Student: The target is a DUF1036 domain-containing protein from Alphaproteobacteria.

Target sequence: MLGAALLSMLSPGKAHAEFTVCNQTLDVVNLAVGQKVDNADQTDGWWTIGGNQCVNVIREELTNRYIYLYATDVFGHAILNGSTEMCIDRRRFSIRGIEECWQRGHIAARFVEVDTLEQVRWTYFLTGNSP

Starting binder: QLSLEDIADEEFSRKVDDFIDSLAEKNGTDDFDEDDIEEALDFVEEQGYDIEDREEVKEYMEAVRKSAKQKGKNPLKYLKAALKNGGRQTLKNQ

This is the structural model for those sequences.
């Protein structure tokens, strides 16, 4: 870590745009994110979020209005009710494209669409209301 | 329609079961500590997985332990699940 020279990260009014997910459950959550990157859909996984913790998933200014989220508990059970099919893998991944997941050797999963209302910064609160 | 990855995952899962059983027998408890986490990381590497950041995975396993205890659940059962799913999520795909 760089000594005390990190004060720029603490400067008021000069925050990087970001997408943050906060886990408001007692469960540990595994998270995958879908977004457009260079004009194509891409999914990335995984981030782990401990109970009552937050993670920054996108650390630059948001340029996509819609961000997609998929989340599981430690047993692999989906904990969000999504309707947008995108691709994931069981291990850490970065997948270009969302079509024909199984034919490409991936798993199809239903992501929640988050409308950031064109904000450059967004926080999503994960409450664990899944069955 | 099983893939080669599915078959390898099933074999890995069986080895995780055996590893967790050995911890439970050695410790005489359903809990685990930092030394057990280190053993779990060594076990994962022995199975051929590359752990990109060991501290990240250790923090994950400790969070899993805390979650299980707060919910009144078996910590080793949660560690087993995490090794099968969550712990491997910090591993790179080929």
């Amino acid at each position: 870590m760089l000594g005390a020279a990190l004060l720029s990260m603490l400067s008021p009014g000069k925050a990087h745009a970001e997408f943050t997910v906060c886990n408001q459950t007692l469960d540990v959550v595994n998270l995958a994110v879908g977004q457009k990157v260079d004009n194509a859909d891409q999914t990335d996984g995984w981030w782990t979020i401990g109970g009552n913790q937050c993670v920054n998933v996108i650390r630059e200014e948001l340029t996509n209005r819609y961000i997609y989220l998929y989340a599981t508990d430690v047993f692999g059970h989906a904990i969000l009710n999504g309707s947008t099919e995108m691709c994931i893998d069981r291990r850490r991944f970065s997948i270009r494209g969302i079509e024909e997941c199984w034919q490409r050797g991936h798993i199809a999963a239903r992501f929640v669409e988050v409308d950031t209302l064109e904000q450059v910064r967004w926080t999503y609160f994960l409450t664990g209301n899944s069955p | 329609q099983l893939s080669l990855e599915d078959i390898a995952d099933e074999e890995f899962s069986r080895k995780v079961d055996d590893f967790i059983d050995s911890l439970a027998e050695k410790n005489g408890t359903d809990d685990f500590d930092e030394d057990d986490i280190e053993e779990a990381l060594d076990f994962v590497e022995e199975q051929g997985y590359d752990i990109e950041d060991r501290e990240e995975v250790k923090e994950y396993m400790e969070a899993v332990r805390k979650s299980a205890k707060q919910k009144g659940k078996n910590p080793l059962k949660y560690l087993k699940a995490a090794l099968k799913n969550g712990g491997r999520q910090t591993l790179k795909n080929q």

Tutor: All structures and binding outcomes here are predictions from modeled interfaces, not measurements.

Student: What happens with A63V and S67K in the binder?

Tutor: Together they are predicted to weaken binding greatly. In helix 3, A63 grazes target V28 and G50, while S67 hydrogen-bonds to the backbone of target L26. The candidate has no reliable pose. Lysine may be too long to replace serine there, but neither swap is isolated. The starting binder remains the reference, the best design so far.

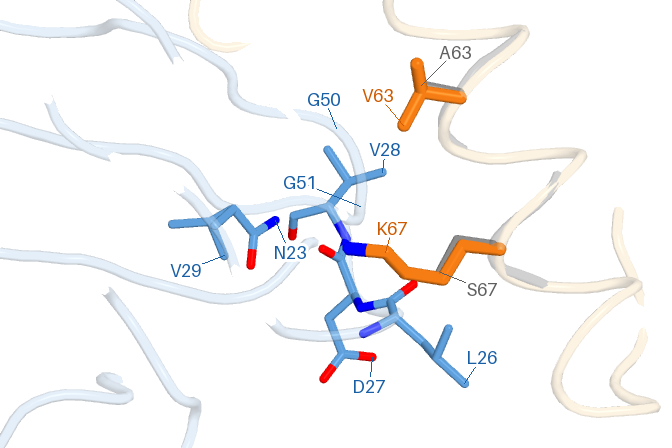
S67K and A63V laid onto the earlier pose near target L26, V28 and G50, with old side chains gray, new ones orange and target residues blue. These views use one predicted model apiece and draw its polar contacts as dashes; the text follows the consensus of the predictions, so the two can differ.

Student: What about Y60S alone?

Tutor: It is predicted to be severely damaging. Y60, in helix 3, rests against target V28 and T48, whereas serine hardly reaches T48. Binder Q89 also loses its hold on target N30. This patch probably needs a large side chain to cover it.

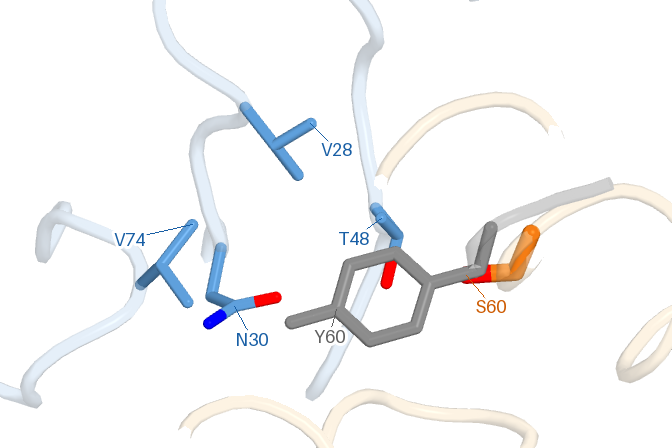
Y60S beside target V28, N30 and T48.

Student: And Y49D, S67I and N93Q?

Tutor: Binding is predicted to weaken sharply. In the reference, loop residues Y49 and N93 lie against target R91, with Y49 also hydrogen-bonding to it. No dependable pose emerges for the candidate. Isoleucine lacks the hydroxyl that S67 offers target L26, which is one possible cause.

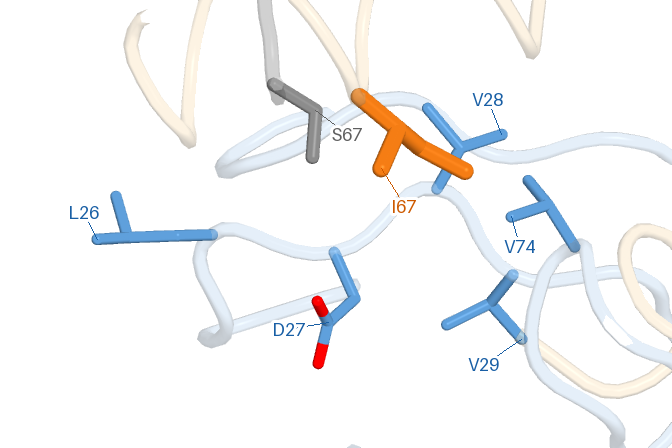
S67I laid onto the earlier pose near target L26, D27 and V28.

Student: How do K77V, Q89W and L91P fare?

Tutor: They are predicted to be advantageous, and this candidate becomes the reference. V77 keeps the helix 4 contact with target F75. In the loop, W89 gives up glutamine's contacts with target N30 and W46 and only brushes R91, while P91 loses leucine's faint contacts. Binder R88 gains hydrogen bonds to target N30 and T48, though binder D9 and Y49 lose contacts with target R91. No single swap can take the credit.

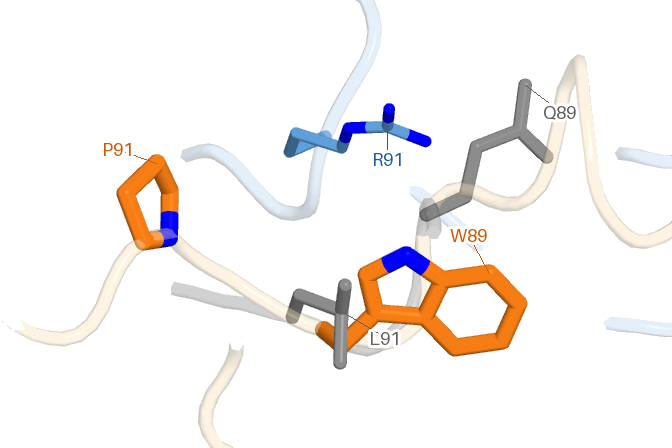
Q89W and L91P near target R91, with the old binder laid onto the new pose.

Student: What do I7E and D9E do?

Tutor: This helix 1 pair is predicted to strengthen binding and is carried forward. Position 7 has no steady target contact before or after. D9 forms a salt bridge with target R90, while E9 lies along R90 and pairs with R91 too. Glutamate's extra reach plausibly suits these arginines. Binder K84 also gains a backbone hydrogen bond to target R91, and binder T90 meets target R92.

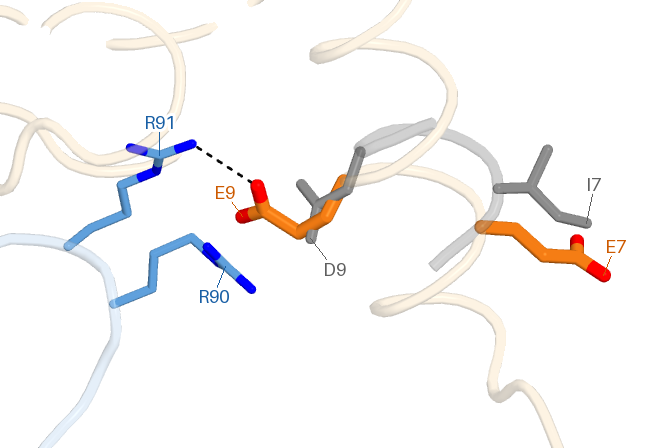
D9E and I7E with target R90 and R91.

Student: What about N85Y with G87S?

Tutor: The prediction is heavy damage. N85, in helix 4, hydrogen-bonds to the backbone of target V74, but tyrosine leans on F75 instead. Loop residue G87 shares a backbone hydrogen bond with target R92, which serine trades for contact with W46. Binder E9 also loses its bridge to target R90. The new packing apparently cannot replace those polar links.

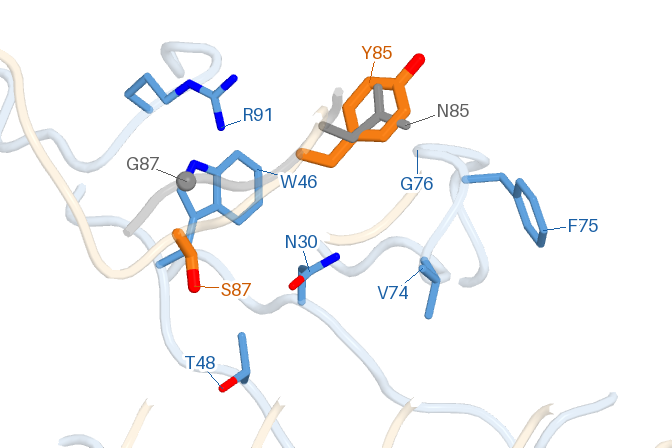
N85Y and G87S among target W46, V74 and F75.

Student: What if E9D restores the aspartate?

Tutor: That is predicted to weaken binding. D9 still pairs with target R90 and R91 but no longer lies along R90, and binder K84 and T90 lose their links to target R91 and R92. Since the charge is unchanged, length seems to matter. E9 stays.

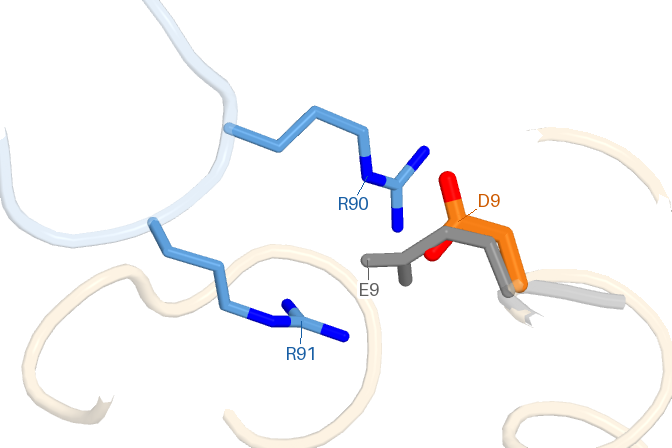
E9D beside target R90 and R91.

Student: And N85Q?

Tutor: This swap is predicted to be damaging. Q85 loses the hydrogen bond to target V74. Its backbone bonds to target R91, but the backbones of binder K84 and G86 stop doing so. The longer side chain probably places the amide poorly for V74.

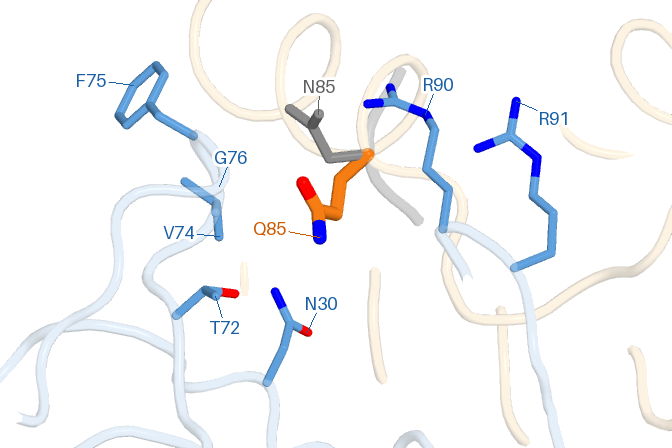
N85Q near target V74 and R91.

Student: How about Y49N, N85Y and W89Y?

Tutor: Weaker binding is predicted. N49 retains little of tyrosine's contact with target R91, and Y85 again exchanges the bond to target V74 for contact with F75. Y89 rests on target R91 but lacks the backbone hydrogen bond that W89 now makes with target R92. Any of these losses could contribute.

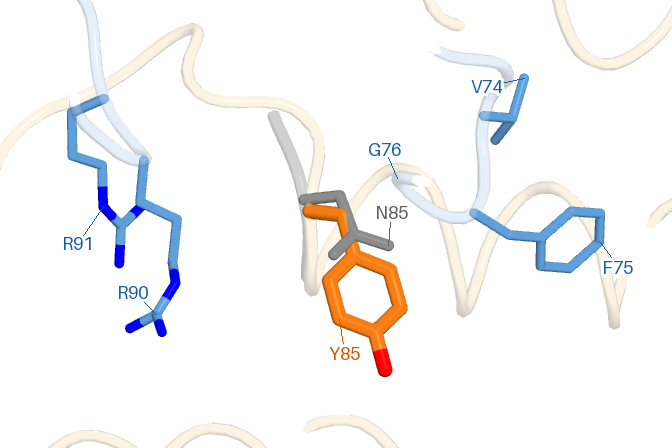
N85Y near target V74, F75 and R91.

Student: What does R88L do?

Tutor: It is predicted to strengthen binding and joins the reference. By this stage, loop residue R88 only skims target W46, W47, T48 and R92, whereas leucine settles against T48. A nonpolar side chain may suit threonine's methyl group, and removing a positive charge near target R92 may ease repulsion.

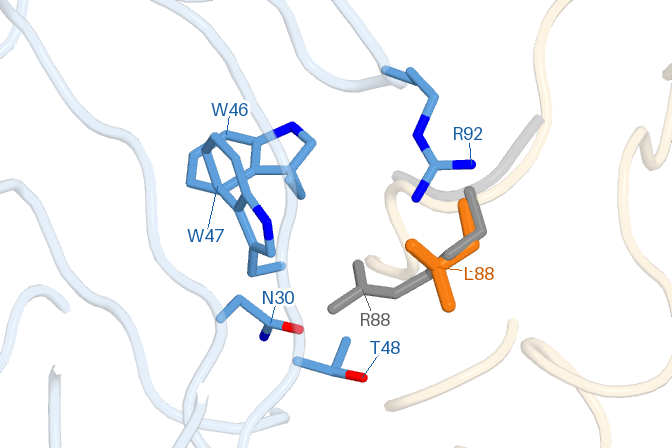
R88L with target W46, T48 and R92.

Student: And E9D, A63P and L88R together?

Tutor: They are predicted to be very damaging. The candidate has no trustworthy pose, so its contacts are unknown. It undoes the favorable swaps facing target R90 and T48, and proline may also distort helix 3 beside target V28.

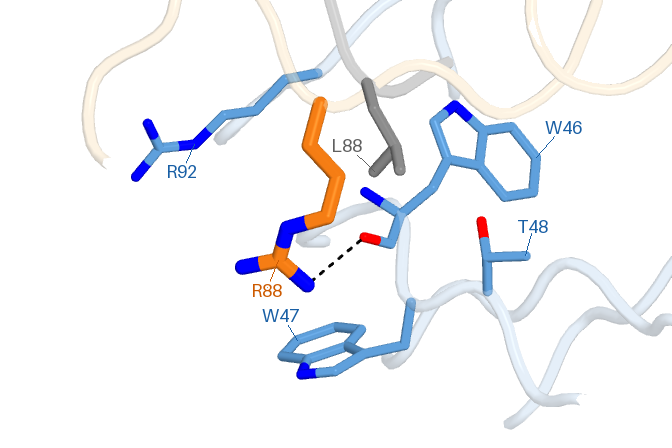
L88R near target W46, T48 and R92.

Student: What about Y78W?

Tutor: It is predicted to be tolerated, with binding about unchanged, so the reference keeps Y78. In helix 4, tyrosine lies against target F75, and tryptophan reaches V74 as well. There seems to be room for a larger ring, but no clear reward.

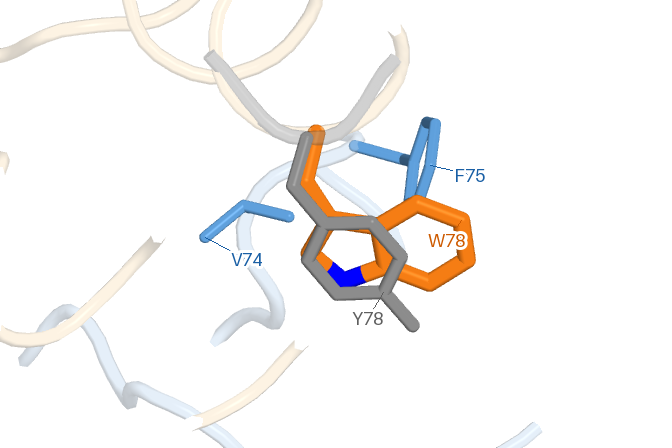
Y78W beside target V74 and F75.

Student: How do V64F, A81E and W89D turn out?

Tutor: Predicted binding weakens drastically. In the reference, V64 meets target V28, A81 sits against target V74 and F75, and W89 rests on target R91. The candidate cannot be placed with confidence. Crowding at 64, a charge against nonpolar surface at 81 and the lost ring at 89 are all plausible causes.

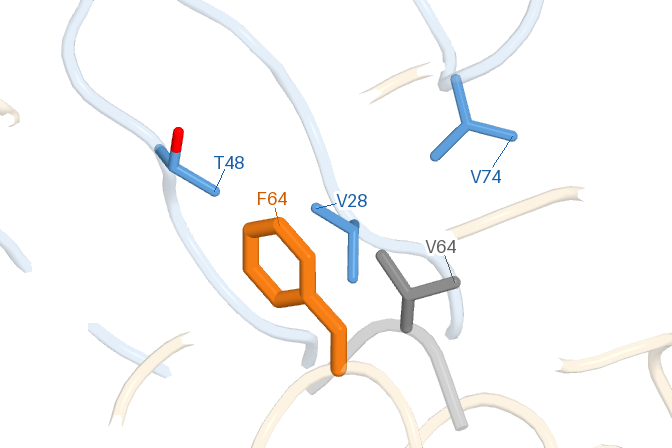
V64F near target V28, T48 and V74.

Student: And D18E, Y78E and L88R?

Tutor: This candidate is predicted to be damaging. Position 18, in helix 1, makes no lasting target contact either way. E78 still touches target F75, but brings a charge to its nonpolar ring. R88 trades leucine's packing on target T48 for a hydrogen bond to the W46 backbone, reversing an earlier gain and probably contributing to the loss.

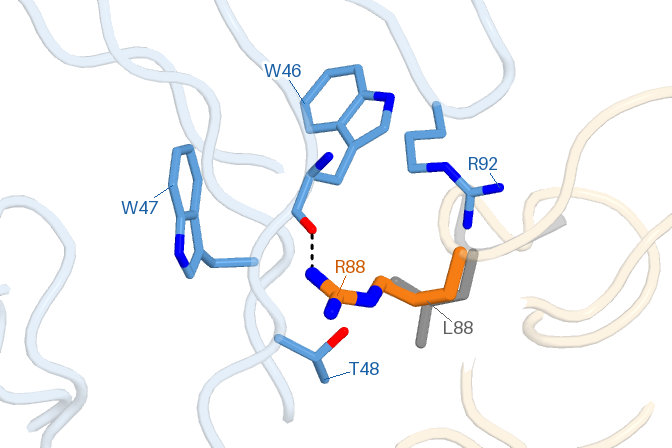
L88R beside target W46 and T48.

Student: What happens with A63L and N85R?

Tutor: The pair is predicted to be tolerated, with no real gain, and the reference stands. L63 reaches target G50. R85 loses the bond to target V74 but lies against N30 and W46 and hydrogen-bonds to T72 and the R90 backbone. These contacts may compensate, although the effects of the two swaps cannot be separated.

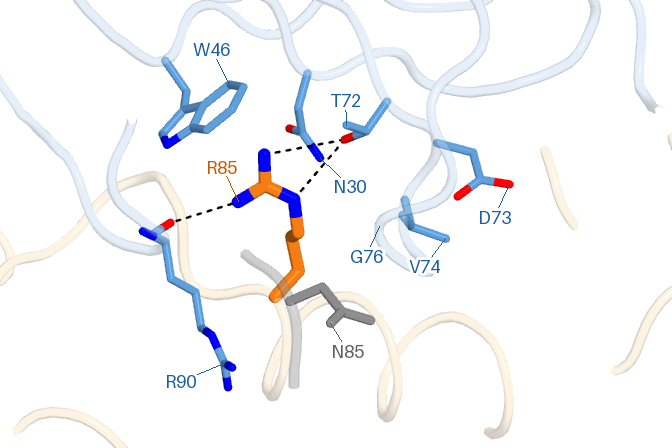
N85R among target N30, W46, T72 and R90.

Student: What about Y78I and L83W?

Tutor: These helix 4 swaps are predicted to weaken binding greatly. I78 still contacts target F75, and W83, like leucine, scarcely meets target R91. The contacts do not explain so large a loss.

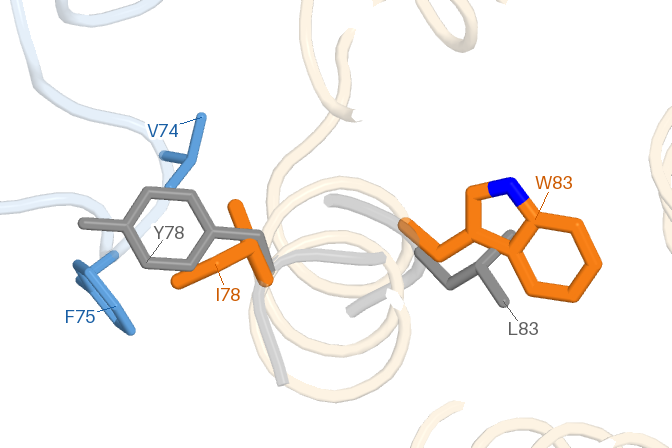
Y78I and L83W with target V74 and F75.

Student: And N85I with L88I?

Tutor: Binding is predicted to weaken. I88 keeps the contact with target T48 and adds R92. I85 touches target F75 and bonds to R91 through its backbone, but its side chain cannot hydrogen-bond to V74. Earlier swaps make position 85 the likelier cause.

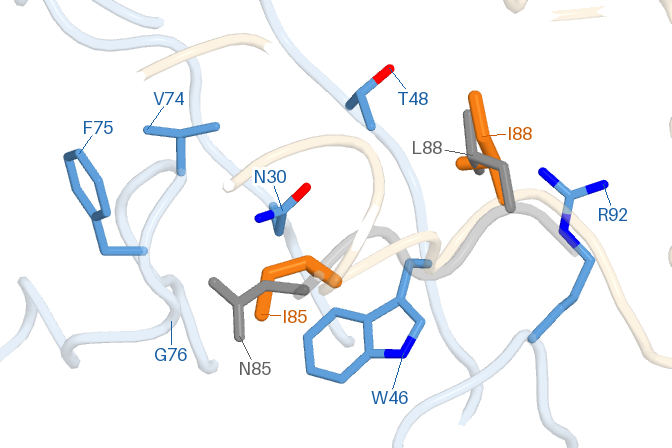
N85I and L88I near target T48, V74, F75 and R92.

Student: How do F12Y and A63G fare?

Tutor: They are predicted to be tolerated, leaving binding much the same, and are not kept. Either ring at position 12, in helix 1, only grazes target R91. G63 keeps a faint contact with target V28 and loses the one with G50. Such marginal contacts probably contribute little.

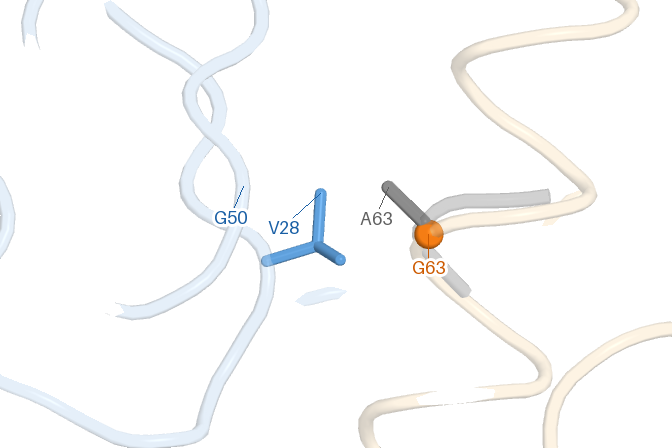
A63G beside target V28 and G50.

Student: What about Y60F, V64N and A82E?

Tutor: The combination is predicted to be severely damaging. F60 still covers target V28 and T48 and adds I49, N64 stays against target V28, and E82, like alanine, hardly reaches target V74. The contacts offer no clear explanation, though polar groups beside these valines, or the loss of tyrosine's hydroxyl, could be costly.

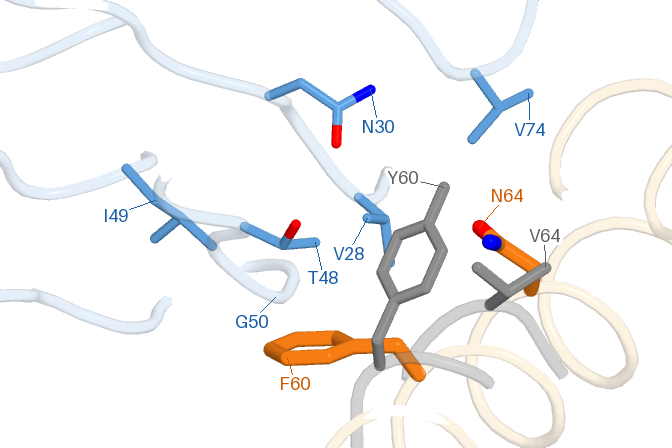
Y60F and V64N near target V28, T48 and I49.

Student: Which design is best overall?

Tutor: The one carrying I7E, D9E, K77V, R88L, Q89W and L91P. Together these swaps are predicted to strengthen binding greatly over the start, with a confidently modeled interface.

Final binder: QLSLEDEAEEEFSRKVDDFIDSLAEKNGTDDFDEDDIEEALDFVEEQGYDIEDREEVKEYMEAVRKSAKQKGKNPLVYLKAALKNGGLWTPKNQ

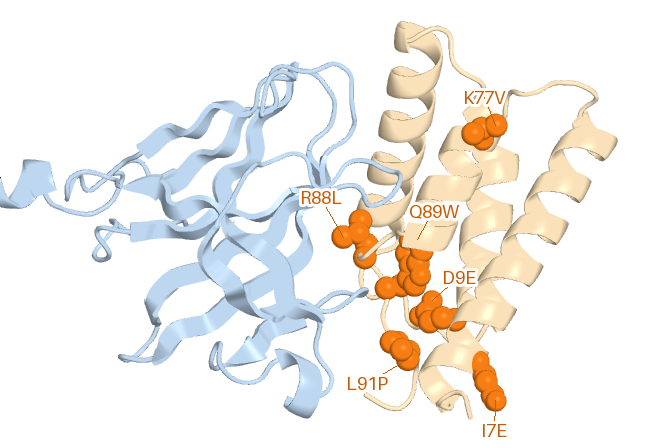
The final complex, with the target pale blue, the binder pale orange and side chains that differ from the start as orange spheres.

Student: So what does this target want from a binder?

Tutor: The clearest preferences come from single swaps. The predictions favor glutamate at binder position 9 for target R90 and R91, a large ring at 60 over target V28 and T48, asparagine at 85 for the target V74 backbone, and leucine at 88 against target T48. Either tyrosine or tryptophan at 78 suits target F75.

With less direct evidence, they favor keeping S67 and K71 by target L26 and D27, compact nonpolar residues at 64, 77 and 81 against target V28, V74 and F75, and the binder loop from G86 to P91 along target R91 and R92.

They disfavor shortening the side chain at 9 or 60 and losing the hydrogen bond at 85, where only arginine, alongside A63L, breaks even. Bulky residues at 67 and polar or charged ones at 64, 78 and 81 also look risky, though that rests on combined swaps.